Biochemist: Which surface does this nanobody cover on its target, a DUF6471 domain-containing protein from Phenylobacterium?

Structural biologist: A largely hydrophobic patch formed by helices and the C-terminal stretch. The structures and effects here all come from prediction, so real binding may differ.

Biochemist: The target sequence is MADAQTTEQVRGLLKAALAERRIDYRELASLLGRMGTPFSEAQVAERIDHGEITGAFFTLCCEAIGAPIIHLDF

The starting nanobody is QVQLVESGGGLVQAGGSLRLSCAASGSIFQLFISGWYRQAPGKQRELVAAINPEGRIKYADSVKGRFTLSRDNAKNTVYLQMNSLKPEDTAVYYCNVAIWRNYWGQGTQVTVSS

The predicted pose of the binder on its target:
């Protein structure tokens, strides 16, 4: 179970990545749609501002904005 | 937002031991790949040990059996126990977290004398 501190850390990281790239929620929704995962701007805002951000959603957003999570083979 | 603070480096005789610690500003080690890299003078930074969110650990061949990486999620800290140190282990050691880019600590010097 993700705790509230971990959820807020992930939210902060995602918001910082969006701000750095100057991507608002409208553009993020558009980028997600181009990847085959349609979200409205309102759905994006609800997930990011008020919802629990799952690892899958976080990873998807990072890919959409051109900041994919680094991999290493274990 | 990501801040990493290393400690535990120093000067040690060959055959000795050191324990490095890296504390994070938040609960990030359980979510992302993290660990330790090192850079000796005139060499490229190289992986020493890394741990993934599932708890699998990868070691560089040169340190396997001598170094042990561990993670304490409750303390937001990773550790590198370095035993049987050799002069070739002399380097600046960097704590690392890999998200969309690598985040680094400022590094801690480890010097192993003959």
């Amino acid at each position: 179970m993700a705790d509230a501190q971990t959820t807020e850390q992930v939210r902060g990281l995602l918001k910082a990545a969006l701000a750095e790239r100057r991507i608002d929620y409208r553009e993020l929704a558009s980028l997600l749609g181009r990847m085959g995962t349609p979200f409205s701007e309102a759905q994006v805002a609800e997930r990011i501002d008020h919802g629990e951000i799952t690892g899958a959603f976080f990873t998807l957003c990072c890919e959409a904005i051109g900041a994919p999570i680094i991999h290493l083979d274990f | 937002q990501v801040q990493l603070v290393e400690s535990g480096g120093g000067l040690v005789q060959a055959g000795g031991s050191l324990r490095l610690s890296c504390a994070a500003s938040g609960s990030i080690f359980q979510l992302f790949i993290s660990g330790w890299y090192r850079q000796a003078p005139g060499k490229q930074r190289e992986l020493v040990a890394a741990i993934n969110p599932e708890g699998r650990i990868k070691y560089a061949d040169s340190v396997k059996g001598r170094f042990t990486l561990s993670r304490d999620n409750a303390k937001n800290t990773v550790y590198l126990q370095m035993n049987s140190l050799k002069p070739e282990d002399t380097a600046v050691y960097y704590c690392n977290v890999a998200i969309w880019r690598n985040y680094w600590g400022q590094g801690t010097q480890v010097t192993v004398s003959s």

Numbering runs sequentially along each chain, with no antibody scheme. What does the first round do, with glycine in place of the binder's Ser27 in CDR1 and phenylalanine in place of Trp100 in CDR3?

Structural biologist: It is predicted to stabilize the complex, so this becomes the parent sequence. Ser27 only grazes the target, whereas Gly27 forms a backbone hydrogen bond to target Thr6. Phe100 keeps tryptophan's hydrophobic partners, target Leu13, Ala17, Phe58, Cys62 and Ala67. Either swap could be responsible.

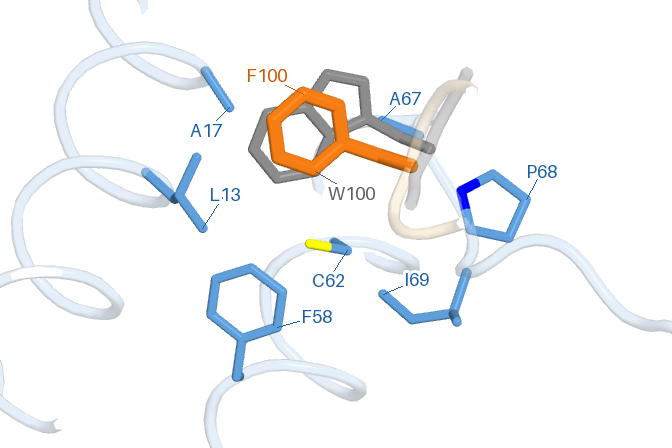
Phenylalanine in place of Trp100 near target Leu13, Ala17 and Phe58, with the old side chain gray, the new one orange and target residues blue. These views use one predicted model apiece and draw its polar contacts as dashes; the text follows the consensus of the predictions, so the two can differ.

Biochemist: What about serine in place of Gly27 and threonine in place of Ile33, both in CDR1?

Structural biologist: The predicted effect is negative. The hydrogen bond to target Thr6 disappears. Thr33 still meets target Leu72 and Phe74, but a smaller, more polar side chain may suit them less well.

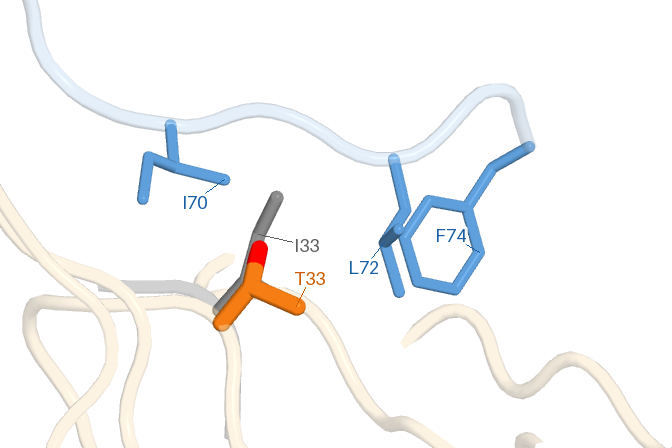
Threonine in place of Ile33, with target Ile70, Leu72 and Phe74.

Biochemist: And leucine in place of Asn52, in CDR2?

Structural biologist: That is predicted to destabilize the complex greatly. Asn52 rests against target Phe74, while the variant has no reliable placement. Leucine might seem a natural partner for that ring, and the contacts don't explain the loss.

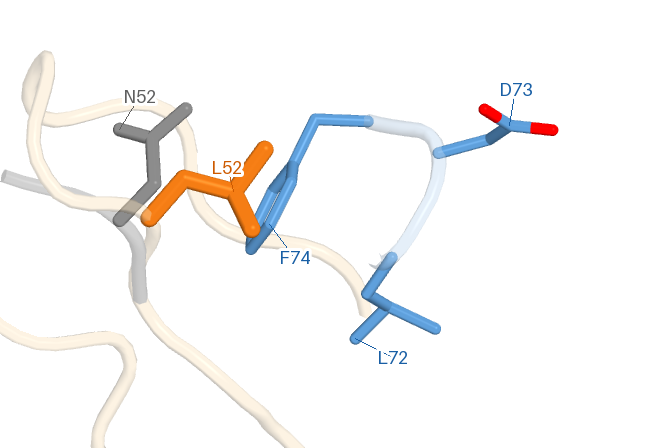
Leucine in place of Asn52, laid onto the earlier design's pose, with target Leu72, Asp73 and Phe74.

Biochemist: How do glycine in place of Phe100 and proline in place of Asn102 fare in CDR3?

Structural biologist: Their predicted effect is strongly negative. Pro102 gains packing against target Ile70, but Gly100 only brushes the patch the ring covered. Losing that hydrophobic bulk is the likelier cause.

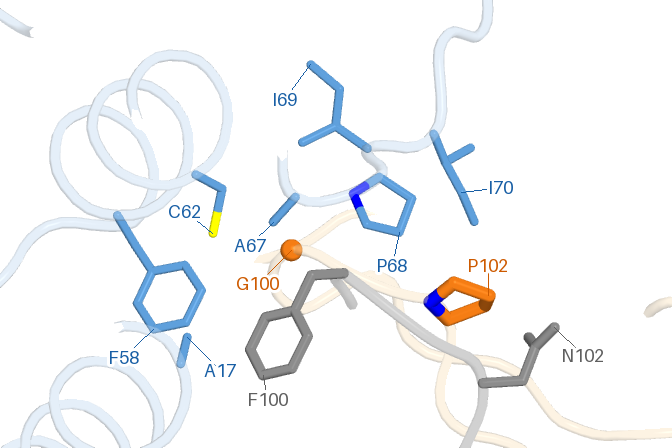
Glycine in place of Phe100 and proline in place of Asn102, with target Phe58, Cys62 and Ile70.

Biochemist: Take arginine in place of Gly26, aspartate in place of Gly27 and isoleucine in place of Asn102.

Structural biologist: Together they are predicted to destabilize the complex severely. The parent's glycines lie beside target Thr6, where charged side chains might be hard to fit, but the variant's position is too uncertain to tell.

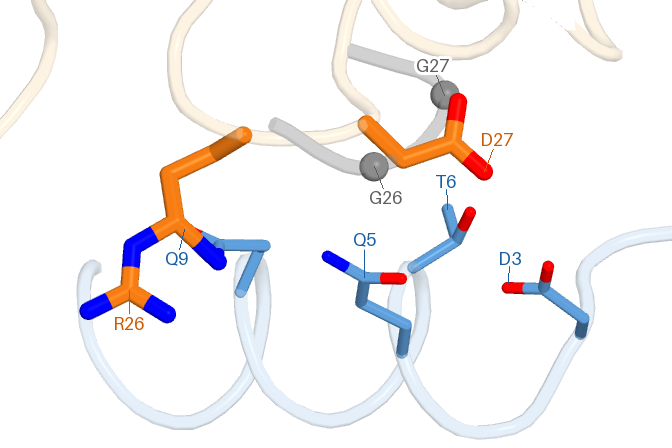
Arginine in place of Gly26 and aspartate in place of Gly27, with target Gln5, Thr6 and Gln9.

Biochemist: What of glutamine in place of Asn52, with methionine in place of both Phe100 and Tyr103?

Structural biologist: The predicted effect is very negative, and no dependable arrangement emerges. Flexible methionine may replace Phe100's ring poorly. However, the binder also changes beside target Phe74 and loses Tyr103, which skims target Leu13.

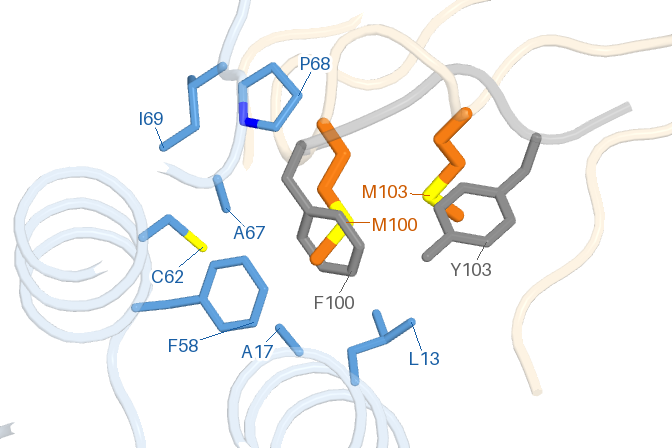
Methionine in place of both Phe100 and Tyr103, with target Leu13, Ala17 and Phe58.

Biochemist: And tyrosine in place of Phe100?

Structural biologist: This swap is predicted to stabilize the complex and joins the parent sequence. The ring keeps most of its packing and adds a hydrogen bond to the backbone of target Leu13, presumably through its hydroxyl. The binder's Ile99 and Tyr103 now press on that leucine too.

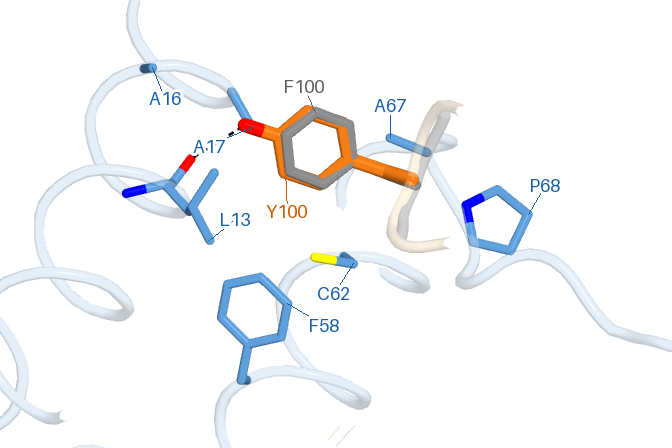
Tyrosine in place of Phe100, with target Leu13, Ala16, Ala17 and Phe58.

Biochemist: How about methionine in place of Arg56 in CDR2 and tyrosine in place of Ile99 in CDR3?

Structural biologist: A large negative effect is predicted, with no convincing docking. In the parent, Arg56 contacts target Phe74, while Ile99 nestles against target Leu13 and Phe58 and pairs its backbone with target Ile70. Tyrosine may be too bulky there, though neither swap is isolated.

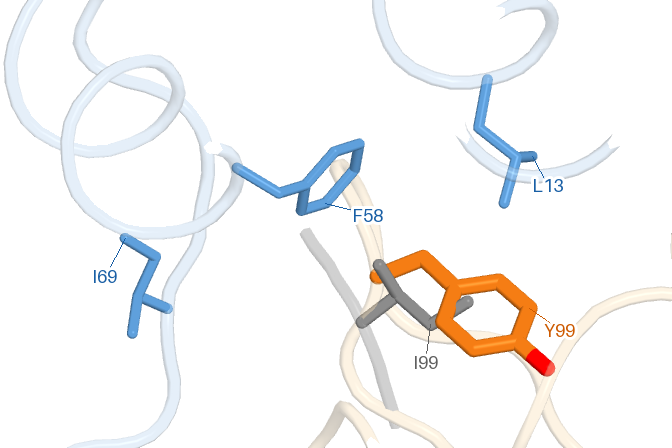
Tyrosine in place of Ile99, with target Leu13, Phe58 and Ile69.

Biochemist: What happens with serine in place of Gly26, tryptophan in place of Phe32 and threonine in place of Asn52?

Structural biologist: The predicted effect is positive, and all three enter the parent sequence. Where glycine hardly touches, Ser26 fits against target Gln5, Thr6 and Gln9, hydrogen bonding to the last. The larger Trp32 ring reaches target Leu13 as well as Phe58, and Thr52 keeps the contact with target Phe74. This round cannot divide the credit.

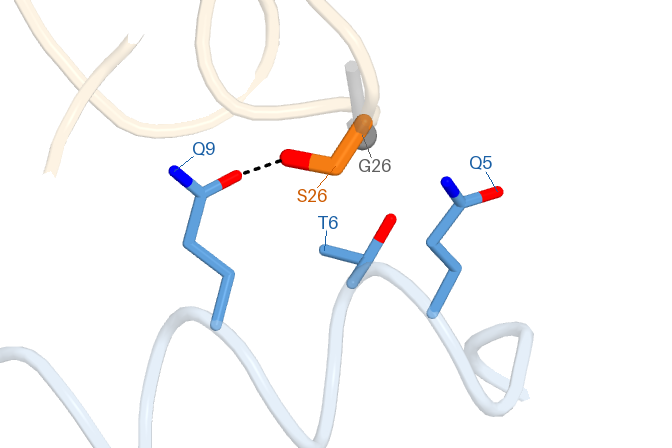
Serine in place of Gly26, with target Gln5, Thr6 and Gln9.

Biochemist: And leucine in place of Tyr103, in CDR3?

Structural biologist: It is predicted to destabilize the complex sharply. Tyr103 lies against target Leu13, but leucine holds no lasting contact, probably because it is shorter. The binder's Ile28 also loses target Gln9.

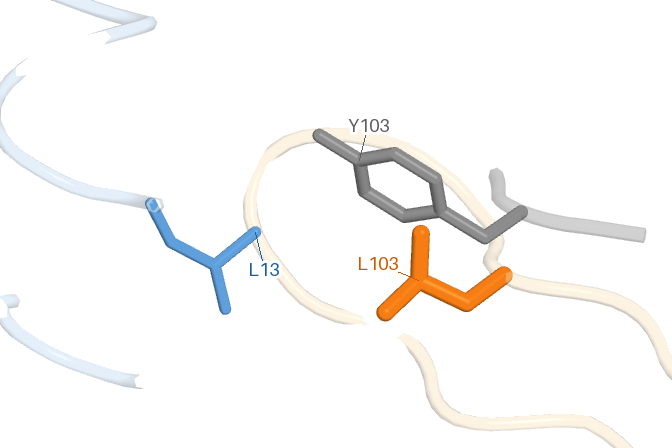
Leucine in place of Tyr103, with target Leu13.

Biochemist: What does asparagine in place of Arg56 do?

Structural biologist: The predicted effect is about neutral, and the parent sequence stays. Arginine's long chain lies against target Phe74, which asparagine scarcely reaches, so that contact seems dispensable.

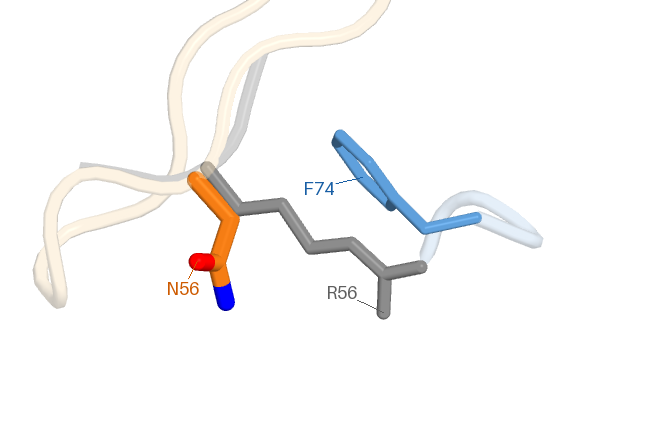
Asparagine in place of Arg56, with target Phe74.

Biochemist: How about methionine in place of Ser26?

Structural biologist: That has a strongly negative predicted effect. Methionine loses the hydrogen bond to target Gln9 and the close fit. The binder's Gln1, Val2 and Ser25 lose contacts with the same helix, suggesting that a small polar residue helps seat this whole corner.

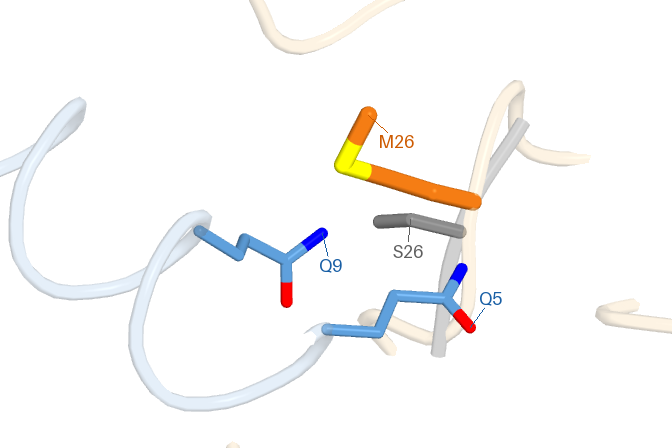
Methionine in place of Ser26, with the old binder laid onto the new pose beside target Gln5 and Gln9.

Biochemist: Consider proline in place of Tyr100, phenylalanine in place of Arg101 and aspartate in place of Asn102.

Structural biologist: These are predicted to destabilize the complex greatly, leaving its geometry unresolved. They remove both the aromatic ring at 100 and Arg101's salt bridge to target Glu20, and proline may also distort the loop.

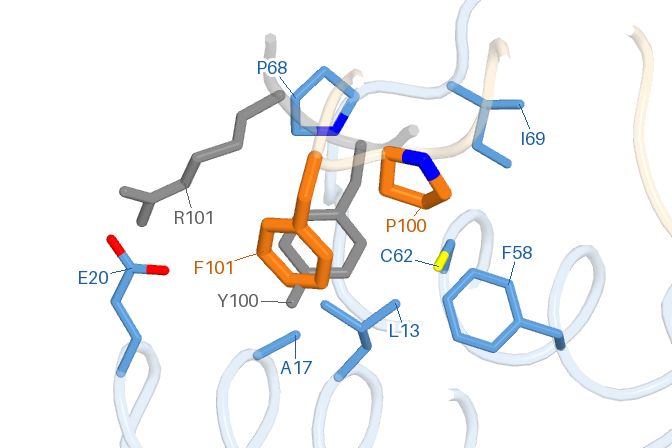
Proline in place of Tyr100 and phenylalanine in place of Arg101, with target Leu13, Glu20 and Phe58.

Biochemist: What about asparagine in place of Ser26, arginine in place of Lys58 and tyrosine in place of Ala98?

Structural biologist: The predicted effect is heavily negative, with no trustworthy placement. Besides Ser26's contacts, the parent has Lys58 hydrogen bonding to the backbone of target Asp73, and Ala98 against target Ile70. All three replacements are larger, so crowding is plausible.

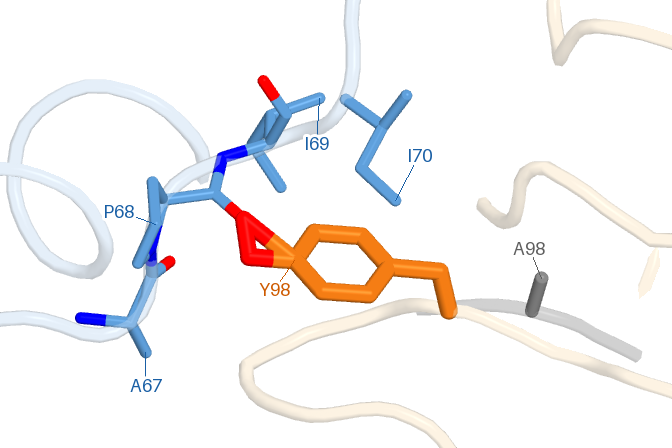
Tyrosine in place of Ala98, with target Pro68, Ile69 and Ile70.

Biochemist: And tryptophan in place of Asn102?

Structural biologist: It is predicted to leave stability essentially unchanged, so it isn't kept. Asparagine only brushes target Ile70, whereas tryptophan covers Ile70 and Leu72. The binder's Ala50 and Lys58 lose touch with that leucine, which may offset the gain.

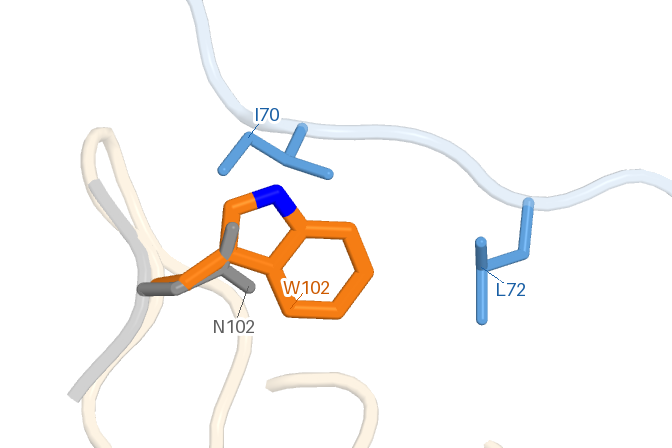
Tryptophan in place of Asn102, with target Ile70 and Leu72.

Biochemist: What does glycine in place of Ser26 do?

Structural biologist: This reversal is predicted to destabilize the complex substantially. The hydrogen bond to target Gln9 goes, along with the same neighboring contacts lost with methionine. Serine itself therefore appears to matter in this parent sequence.

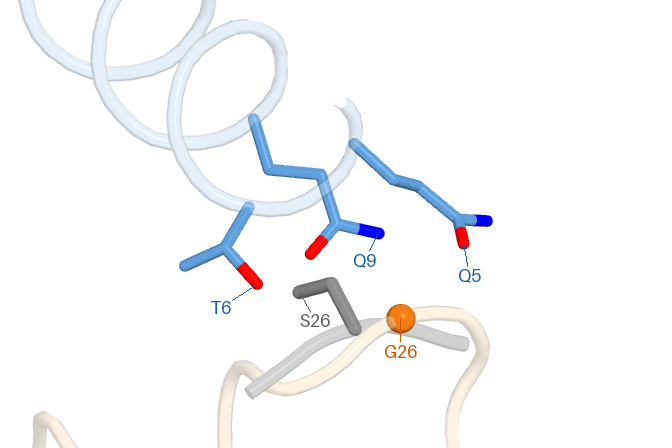
Glycine in place of Ser26, with target Gln5, Thr6 and Gln9.

Biochemist: And serine in place of Gly27, phenylalanine in place of Trp32 and glutamine in place of Asn102?

Structural biologist: A large negative effect is predicted. Ser27 touches target Thr6 without glycine's hydrogen bond, and Phe32 keeps target Phe58 but loses Leu13. Gln102 stays as peripheral as asparagine, so the CDR1 swaps are the likelier causes.

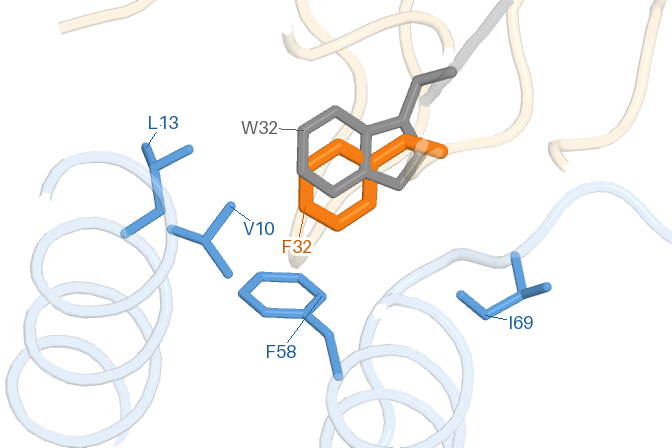
Phenylalanine in place of Trp32, with target Val10, Leu13 and Phe58.

Biochemist: Which design comes out best overall?

Structural biologist: The one from round nine, carrying Ser26, Gly27, Trp32, Thr52 and Tyr100. It has a confidently modelled interface and is predicted to form a much more stable complex than the starting nanobody.

Its sequence is QVQLVESGGGLVQAGGSLRLSCAASSGIFQLWISGWYRQAPGKQRELVAAITPEGRIKYADSVKGRFTLSRDNAKNTVYLQMNSLKPEDTAVYYCNVAIYRNYWGQGTQVTVSS

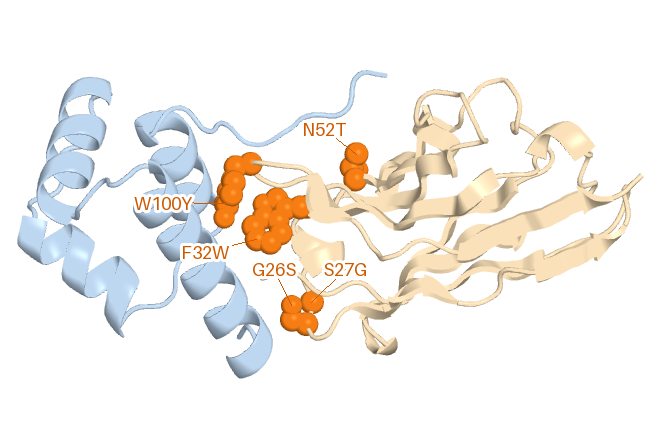
The final complex, with the target pale blue, the binder pale orange and side chains that differ from the start as orange spheres.

Biochemist: So what does this target want from a binder?

Structural biologist: The predictions favor hydrophobic cover around target Leu13 and Phe58, supplied by the binder's Trp32, Ile99, Tyr100 and Tyr103. Tyrosine at 100 adds a hydrogen bond to its packing. Against target Thr6 and Gln9, they favor small residues that make hydrogen bonds, serine at 26 and probably glycine at 27.

The best design also keeps Arg101 opposite target Glu20, and Ile33, Thr52, Lys58 and Ala98 along the target's C-terminal stretch, though their individual worth is not established. Binder positions 56 and 102 tolerate asparagine and tryptophan, respectively, without gain. The predictions argue against leucine at 52 or 103, methionine or glycine at 26, and probably any loss of the aromatic ring at 100.